# Fitting a nanobody to a DUF11 domain

How does a binder grip a surface built largely from short side chains? The target is a DUF11 domain-containing protein from Chloroflexota, possibly just one domain of it. Its site combines strands rich in threonine and valine with a loop and a short helix, so nonpolar patches lie among hydroxyl groups and scattered charges. A partner has to cover the former while leaving the latter with hydrogen bonds or access to water.

None of these binders has been made or assayed, and every structure and binding effect is a prediction.

Target sequence: MGNNQATVTVDVSSAPADLNVSKIALEGPVLPGSDIEYTIKVANNGPATSTGTFVTDDLPHSVSLISANPTQGSCSGYPKVVCELRPLAPGDSAEVSIKVSIAMSTCGQLVNTVVASSTAPDNILANNAATAVTHIPSIGAWSMAALAALLSALTLWKITTRRGAPS

Starting nanobody (VHH): QVQLQESGGGLVQAGGSLRLSCAASGSLSNILIEGWYRQAPGKQRELVAAIIFESIEIYANSVKGRFTISRDNAANTVYLQMNSLKPEDTAVYYCNVLDQTGGFNNYNYWGQGTQVTVSS

Folding the sequences together gives this model.
Amino acid sequence: MGNNQATVTVDVSSAPADLNVSKIALEGPVLPGSDIEYTIKVANNGPATSTGTFVTDDLPHSVSLISANPTQGSCSGYPKVVCELRPLAPGDSAEVSIKVSIAMSTCGQLVNTVVASSTAPDNILANNAATAVTHIPSIGAWSMAALAALLSALTLWKITTRRGAPS
Amino acid sequence: QVQLQESGGGLVQAGGSLRLSCAASGSLSNILIEGWYRQAPGKQRELVAAIIFESIEIYANSVKGRFTISRDNAANTVYLQMNSLKPEDTAVYYCNVLDQTGGFNNYNYWGQGTQVTVSS
């Protein structure tokens, strides 16, 4: 079971936001040099409008930003991506799709934390956070050695088959 | 156990300045949000300014250009510089910190508040 997907419910008081961070649906392991797409969901489950809804994503230094596309509002900045999502009425939601490229040297846990905040008046907390963790397997010298051995074998095969004569 | 203590409030004439301080006692691990809220009599508490991930500053529209939030990492203290104060800035000001421990545990801490009164 791949645990590259996380869902965290986060509420923002009087203008609640329900923040979900999901792993990008990639087939197989997430490898160095590949892309991850994070989907951030912010929902207003409260009775009041969230008049100033922000999502901030602190991208780890081991990734590069490809794109940040909200369903409403706009995003800017890197490595901290700030999205101003415009007001959310009760029962409404917005999403942010953040696509990143993983550095070739990356291994271990790739940790991405997002924060949702609201400037709406509130007598309870307006700030929530969610974290996604992706495990990046190590591509070690064994993988490079195996590739080198394969290429060498193919070269030898070509040489021997070009000489061609049955023994 | 983290406790937040605000200081620097008081009475000031319109057009004046105040600087609020919020000192944290105890250990904070990974500060996600730190900032200032205010509550005027008969109103709900509202965000004034926040620092997100120790660098991104957000301000309420009513205070943009007049208030500045900042952090002194060595002193573990967050400041709110309030310039060009107006009577409508009169409120109790509360410090808030959202801290993350163990990679997943989020804890909100609140101070007890400091009164700011701006006379016309």
């Amino acid at each position: 079971m791949g645990n590259n997907q996380a869902t965290v419910t986060v509420d923002v008081s009087s203008a609640p936001a329900d923040l979900n961070v999901s792993k990008i649906a990639l087939e197989g392991p997430v490898l160095p040099g590949s892309d991850i797409e994070y989907t951030i969901k912010v929902a207003n489950n409260g009775p009041a409008t969230s008049t100033g809804t922000f999502v901030t994503d602190d991208l780890p230094h081991s990734v590069s930003l490809i794109s940040a596309n909200p369903t409403q509002g706009s995003c800017s900045g890197y490595p901290k991506v700030v999205c101003e999502l415009r007001p959310l009425a009760p029962g409404d939601s917005a999403e942010v799709s953040i696509k990143v490229s993983i550095a070739m040297s990356t291994c271990g846990q790739l940790v991405n934390t997002v924060v949702a905040s609201s400037t709406a008046p509130d007598n309870i907390l307006a700030n929530n956070a969610a974290t996604a963790v992706t495990h990046i397997p190590s591509i070690g010298a064994w993988s490079m050695a195996a590739l080198a051995a394969l290429l060498s074998a193919l070269t030898l095969w070509k040489i021997t088959t070009r000489r061609g004569a049955p023994s | 156990q983290v406790q937040l203590q605000e200081s620097g409030g008081g009475l000031v004439q319109a057009g004046g300045s105040l600087r609020l301080s919020c000192a944290a006692s105890g250990s904070l691990s990974n500060i996600l949000i730190e900032g200032w809220y205010r509550q005027a009599p008969g109103k709900q508490r509202e965000l004034v300014a926040a620092i997100i991930f120790e660098s991104i500053e957000i301000y309420a529209n009513s205070v943009k250009g007049r208030f500045t939030i900042s952090r002194d990492n060595a002193a573990n203290t967050v400041y709110l510089q309030m310039n060009s104060l107006k009577p409508e800035d009169t409120a109790v000001y509360y410090c808030n910190v959202l801290d993350q421990t163990g990679g997943f545990n989020n804890y909100n801490y609140w101070g007890q508040g400091t009164q700011v009164t701006v006379s016309s």

Residues are numbered sequentially along each chain, not by an antibody scheme. Each trial makes one change to the parent sequence, meaning the best design up to that point.

## 1. F53R

Binder Phe53, in CDR2, lies across the target's Thr56, Asp58, Lys80, Thr113, Val114 and Val115. Predicted affinity for the target after F53R is sharply reduced.

The variant has no reliable docked position. Arginine could in principle pair with the target's Asp58, but it also brings positive charge near Lys80 and removes a broad nonpolar face that probably anchors the loop. Phe53 stays.

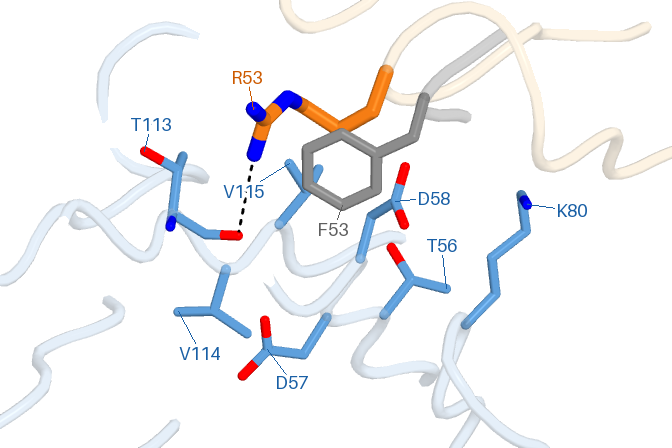
Close-up of F53R by target Thr56, Asp58, Lys80 and Thr113 to Val115, with the old side chain gray, the new one orange and target residues blue. Dashes in these pictures mark polar contacts in a single prediction; the text goes by what most predictions agree on, which may be fewer bonds.

## 2. L32I

Binder Leu32, in CDR1, rests against target Val115. With L32I on the binder, modelled affinity increases relative to the parent sequence.

Ile32 sits against target Thr113, and the binder repositions. Its Ile33 reaches target Leu125, while framework Tyr37 meets Ile124 and hydrogen-bonds to the Leu125 backbone. In exchange, binder Ile52 leaves target Thr56, and Ile56 leaves Lys80 and Val82. Moving the side-chain branch closer to the backbone seems to favor a seating that engages the target's loop and helix. L32I is carried forward.

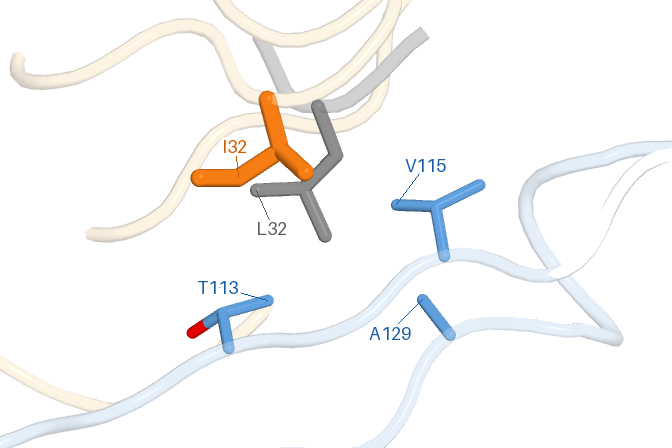
L32I beside target Thr113, Val115 and Ala129.

## 3. I52M

Binder Ile52, in CDR2, contacts target Val115 and Leu125. If I52M is applied, binding is expected to go up.

Met52 keeps both partners, and binder Ile56 regains target Lys80. Unbranched, flexible methionine may fit more easily between the two nonpolar side chains and let CDR2 settle. The parent sequence now carries L32I and I52M.

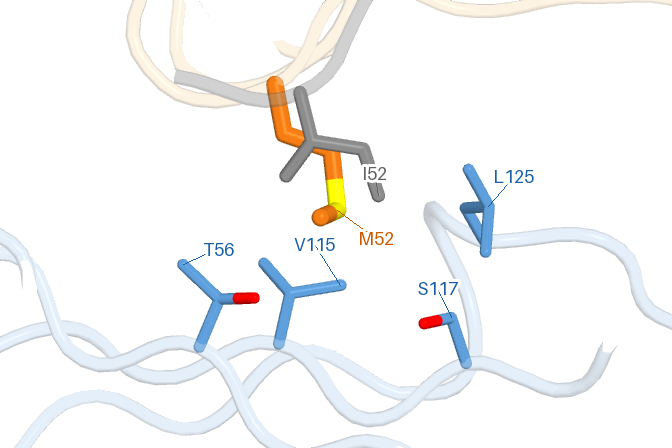
I52M with target Thr56, Val115, Ser117 and Leu125.

## 4. G103N

Binder Gly103, in CDR3, only grazes target Val111. For the binder carrying G103N, predicted association is about on par with the parent sequence.

Asn103 finds no lasting partner on the target. Its amide probably stays in water, where it costs little and adds little. Gly103 is kept.

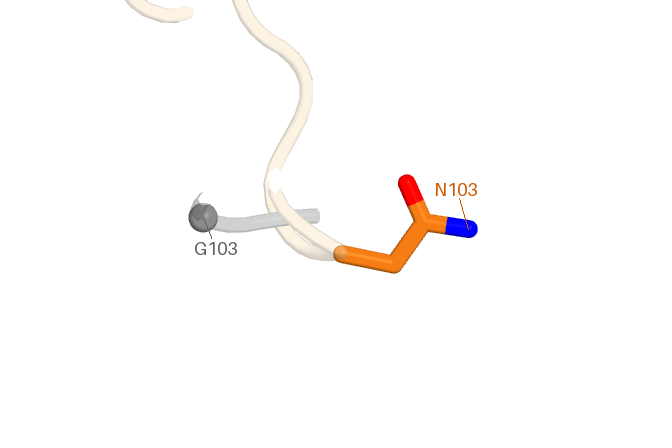
G103N with the old binder laid onto the new pose, where no target residue is near enough to draw.

## 5. N96Y

Binder Asn96, at the base of CDR3, makes slight contact with target Ala126. The N96Y variant is predicted to be a much weaker binder than the parent sequence.

No dependable complex emerges. A light contact need not mean spare room, and the tyrosine ring may crowd the target's helix or the binder's own neighboring side chains. The change is dropped.

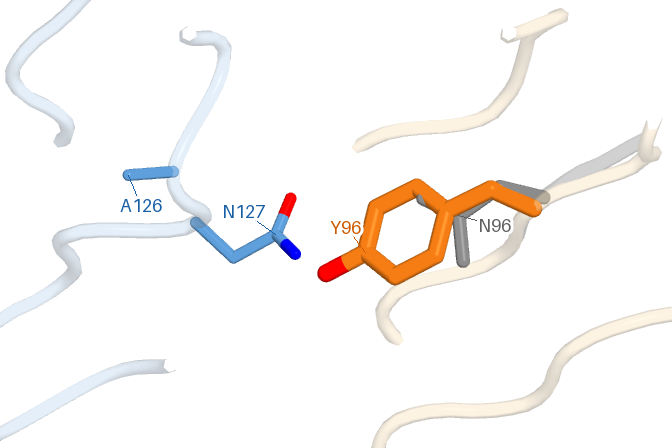
N96Y next to target Ala126 and Asn127.

## 6. Q100K

In the parent sequence, CDR3 residue Gln100 hydrogen-bonds to target Thr113. The modelled interaction of the Q100K variant loses much of its strength.

Lys100 still lies against that threonine, but the hydrogen bond is gone and the pose moves. A neutral amide can both donate and accept hydrogen bonds, whereas lysine only donates and brings a charge that is probably costly to shield from water here. Gln100 stays.

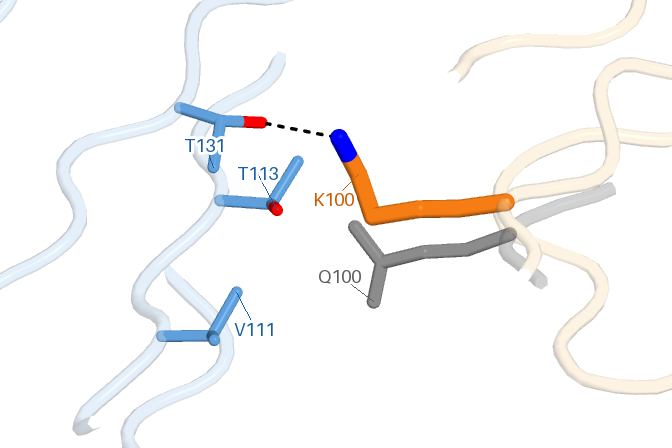
Q100K among target Val111, Thr113 and Thr131.

## 7. L98E

Binder Leu98, in CDR3, sits against target Ala126. Computed affinity after L98E is greatly reduced.

Glu98 merely brushes target Asn127 and Ala129. As the binder shifts, its Ile33 and Met52 both lose target Leu125, and its Asn106 loses a hydrogen bond to Thr131. A polar group in place of the nonpolar contact with the helix apparently unsettles a wide area. Leu98 is retained.

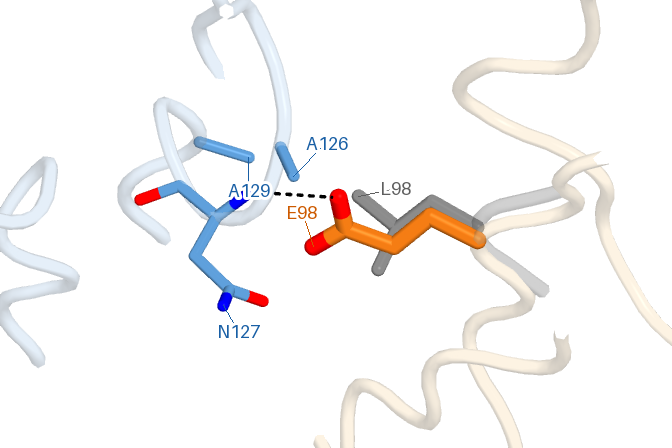
L98E near target Ala126, Asn127 and Ala129.

## 8. F53L

Binder Phe53 still spans the target patch formed by Thr56, Asp58, Lys80 and Thr113 through Val115. With F53L, predicted affinity decreases steeply relative to the parent sequence.

The model cannot place this variant with any certainty. Leucine preserves nonpolar character yet fares badly, as arginine does, which suggests that the ring's breadth and flatness matter. The phenylalanine remains.

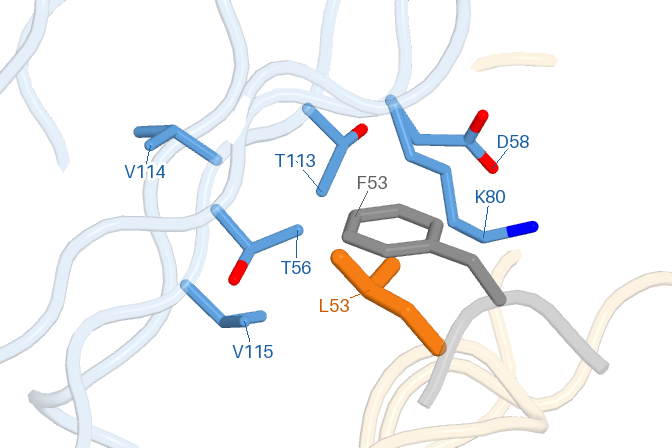
F53L over target Thr56, Asp58, Lys80 and Thr113 to Val115.

## 9. N108H

Binder Asn108, late in CDR3, lightly touches target Ala126 and Asn127. If N108H is applied, binding is expected to go down substantially.

His108 presses on target Ala126 and the pose changes. Binder Gln44 picks up target Ser14, but Met52 loses Leu125, Leu98 loses Ala126 and Phe104 loses Gln109. The larger ring may claim the helix surface at the expense of more useful contacts. Asn108 stays.

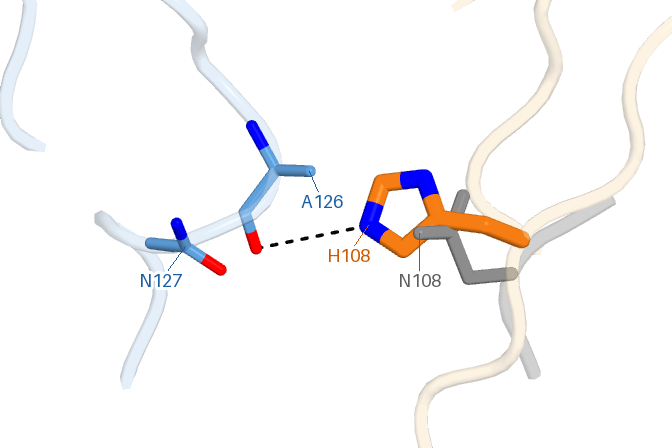
N108H beside target Ala126 and Asn127.

## 10. I32S

Binder Ile32 leans on target Thr113. For the binder carrying I32S, association is predicted to be strongly disfavored relative to the parent sequence.

No convincing binding arrangement is found. Serine offers a hydroxyl to the threonine, but it lacks the branched hydrocarbon shape that seems to set the position of CDR1. The change is set aside.

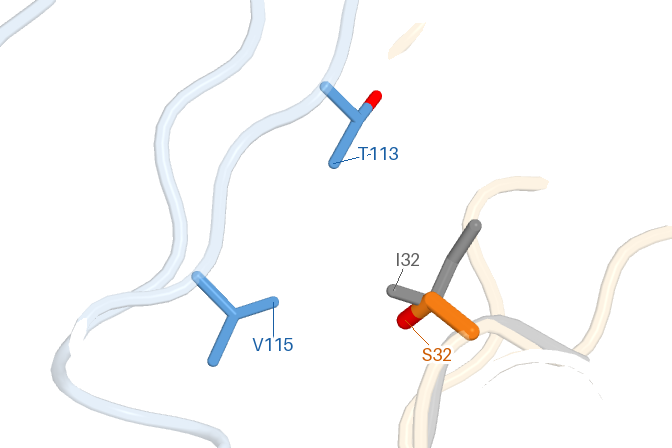
I32S by target Thr113 and Val115, with the variant laid onto the earlier design's pose.

## 11. I58V

Binder Ile58, in CDR2, skims target Ser117 and Leu125. The I58V variant is computed to be neither clearly stronger nor weaker than the parent sequence.

The shorter Val58 has no persistent contact with the target, so the original touch probably contributes little. With nothing gained, Ile58 is kept.

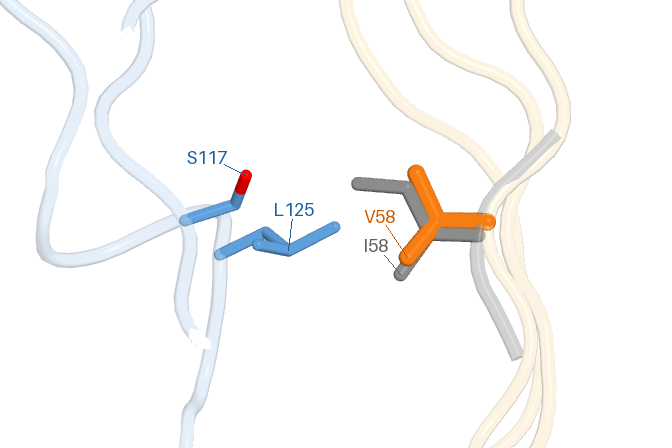
I58V near target Ser117 and Leu125.

## 12. L98Q

Binder Leu98 covers the methyl group of target Ala126. The predicted interaction of the L98Q variant loses a great deal of strength against the parent sequence.

Its placement on the target is uncertain. Glutamine is neutral, so charge alone is unlikely to explain the earlier glutamate result. Both variants point to a need for a nonpolar side chain against the helix, and Leu98 stays.

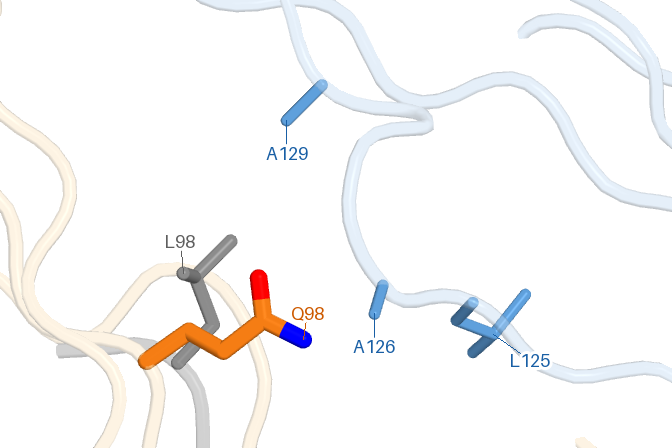
L98Q with target Leu125, Ala126 and Ala129.

## 13. I32L

This change replaces binder Ile32, which contacts target Thr113, with the original leucine while keeping Met52. Modelled affinity after I32L is much reduced.

Leu32 touches both Thr113 and Val115 of the target. In the altered pose, binder Ile56 reaches target Val82, the Gly103 backbone hydrogen-bonds to Thr131, and Asn106 bonds to the Ala129 backbone. However, binder Ile33 loses target Leu125, and Tyr37 loses both Ile124 and its bond to the Leu125 backbone.

Those are the very contacts that arrive with L32I in trial 2, which supports the inference that they are worth more than the ones replacing them. Ile32 is retained.

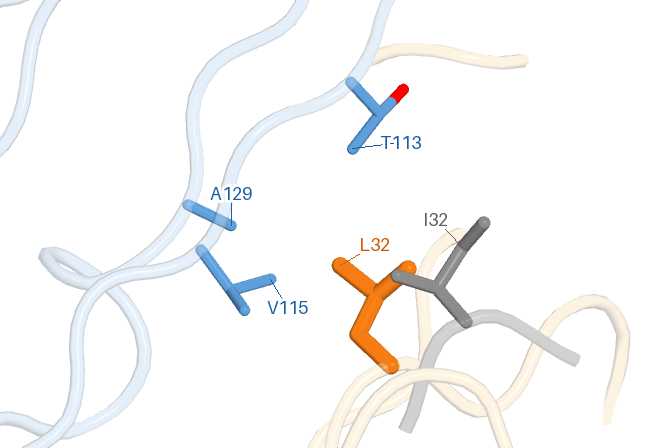
I32L beside target Thr113, Val115 and Ala129.

## 14. F104L

Binder Phe104, in CDR3, lies over target Gln109, Val111 and Val133. With F104L, predicted affinity decreases relative to the parent sequence.

Leu104 holds only Val133, and binder Asn106 loses its hydrogen bond to target Thr131. The ring probably bridges the strands and steadies this stretch of CDR3 in a way the smaller side chain cannot. Phe104 stays.

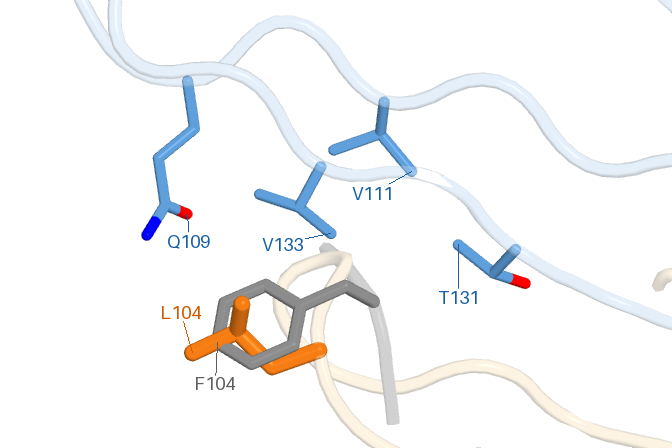
F104L against target Gln109, Val111, Thr131 and Val133.

## 15. I58T

Binder Ile58 is only in glancing contact with target Ser117 and Leu125. If I58T is applied, binding is expected to stay roughly flat.

Thr58 keeps a faint touch on Leu125. Since both valine and polar threonine are tolerated, this position likely sits at the wet rim of the interface. The parent sequence is unchanged.

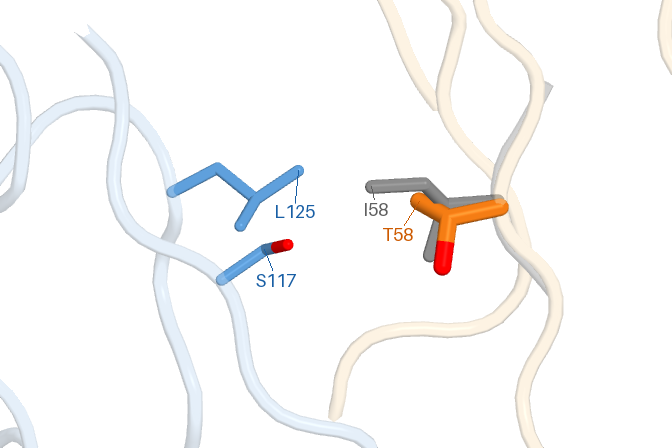
I58T near target Ser117 and Leu125.

## 16. I33W

Binder Ile33, in CDR1, fits against target Val115 and Leu125. For the binder carrying I33W, computed association is heavily disfavored relative to the parent sequence.

Trp33 meets target Ser117 instead, and the binder is displaced. Its Tyr37 loses target Ile124, Met52 loses Leu125 and Phe104 loses Gln109. The indole appears to be the wrong size and shape for the space between strand and helix. Ile33 remains.

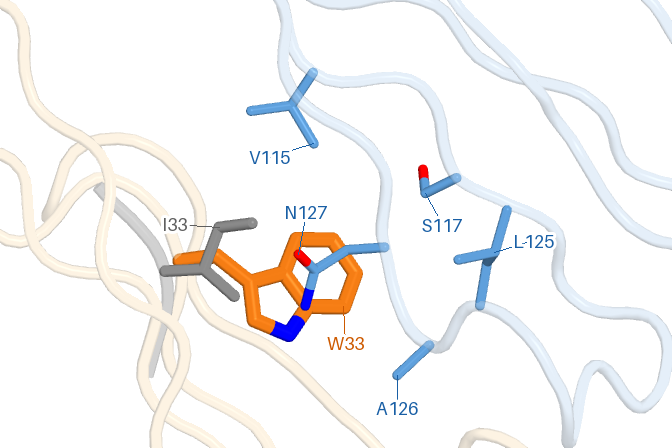
I33W with target Val115, Ser117, Leu125, Ala126 and Asn127.

## 17. Q100R

Binder Gln100 offers its amide as a hydrogen-bond partner to target Thr113. The Q100R variant is predicted to be by far the weaker binder.

It yields no trustworthy pose. Arginine is a good hydrogen-bond donor, but like lysine it is long and positive, and this threonine and valine patch seems to prefer a shorter, neutral group. Gln100 is kept.

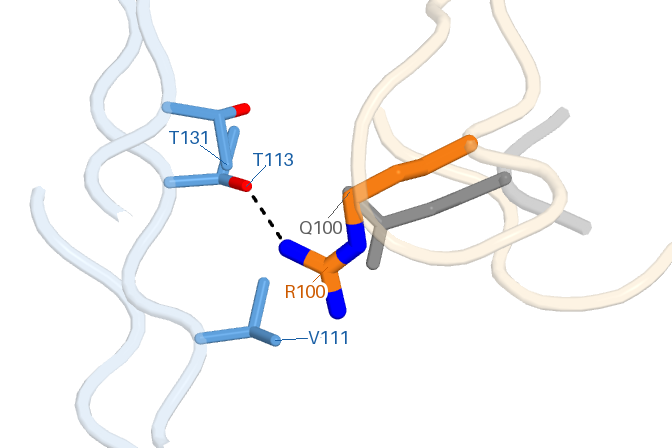
Q100R among target Val111, Thr113 and Thr131.

## 18. I33P

Binder Ile33 bridges target Val115 on the strand and Leu125 on the helix. The modelled interaction of the I33P variant loses considerable strength against the parent sequence.

The complex has no well-defined arrangement. Proline has less reach and constrains the backbone, so it may both leave a gap and distort CDR1. Together with the tryptophan result, this suggests a need for a closely matched shape. The change is dropped.

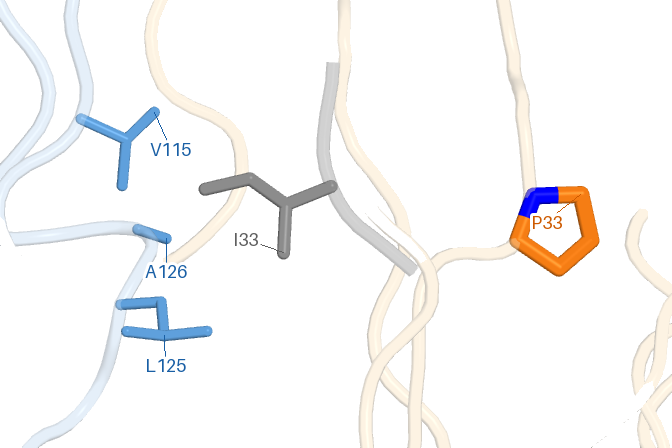
I33P by target Val115, Leu125 and Ala126, with the variant laid onto the earlier design's pose.

## What this target wants from a binder

The best design carries L32I and I52M. It is predicted to bind far better than the starting nanobody, with moderate confidence in the modelled interface.

Final sequence: QVQLQESGGGLVQAGGSLRLSCAASGSLSNIIIEGWYRQAPGKQRELVAAIMFESIEIYANSVKGRFTISRDNAANTVYLQMNSLKPEDTAVYYCNVLDQTGGFNNYNYWGQGTQVTVSS

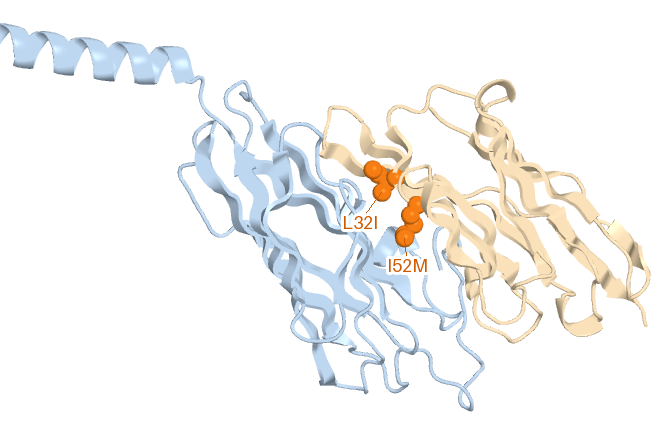
The whole final complex, with the target pale blue, the binder pale orange and the side chains that differ from the start as orange spheres.

The predictions favor a closely fitted nonpolar cluster around the target's Val115 and Leu125, supplied by binder Ile33 and flexible Met52. Isoleucine at position 32, against target Thr113, appears to seat the binder so that framework Tyr37 can reach Ile124 and the Leu125 backbone. Binder Leu47 and Trp110 also contact target Leu125 and Ile124, respectively, although no trial varies these framework residues.

On the target's strands, the models prefer aromatic rings at binder positions 53 and 104, with Phe53 the more sensitive to replacement by leucine. They also favor nonpolar Leu98 against target Ala126 and neutral hydrogen bonding, from Gln100 to target Thr113 and from Asn106 to Thr131. Binder positions 58 and 103 tolerate the changes tried, without gain.

The predictions argue against positive charge at binder positions 53 and 100, polar groups at 32 and 98, proline at 33, and bulky rings at 33, 96 and 108, near the target's helix. Even leucine in place of Ile32 is disfavored, so shape appears to count here as much as nonpolar character.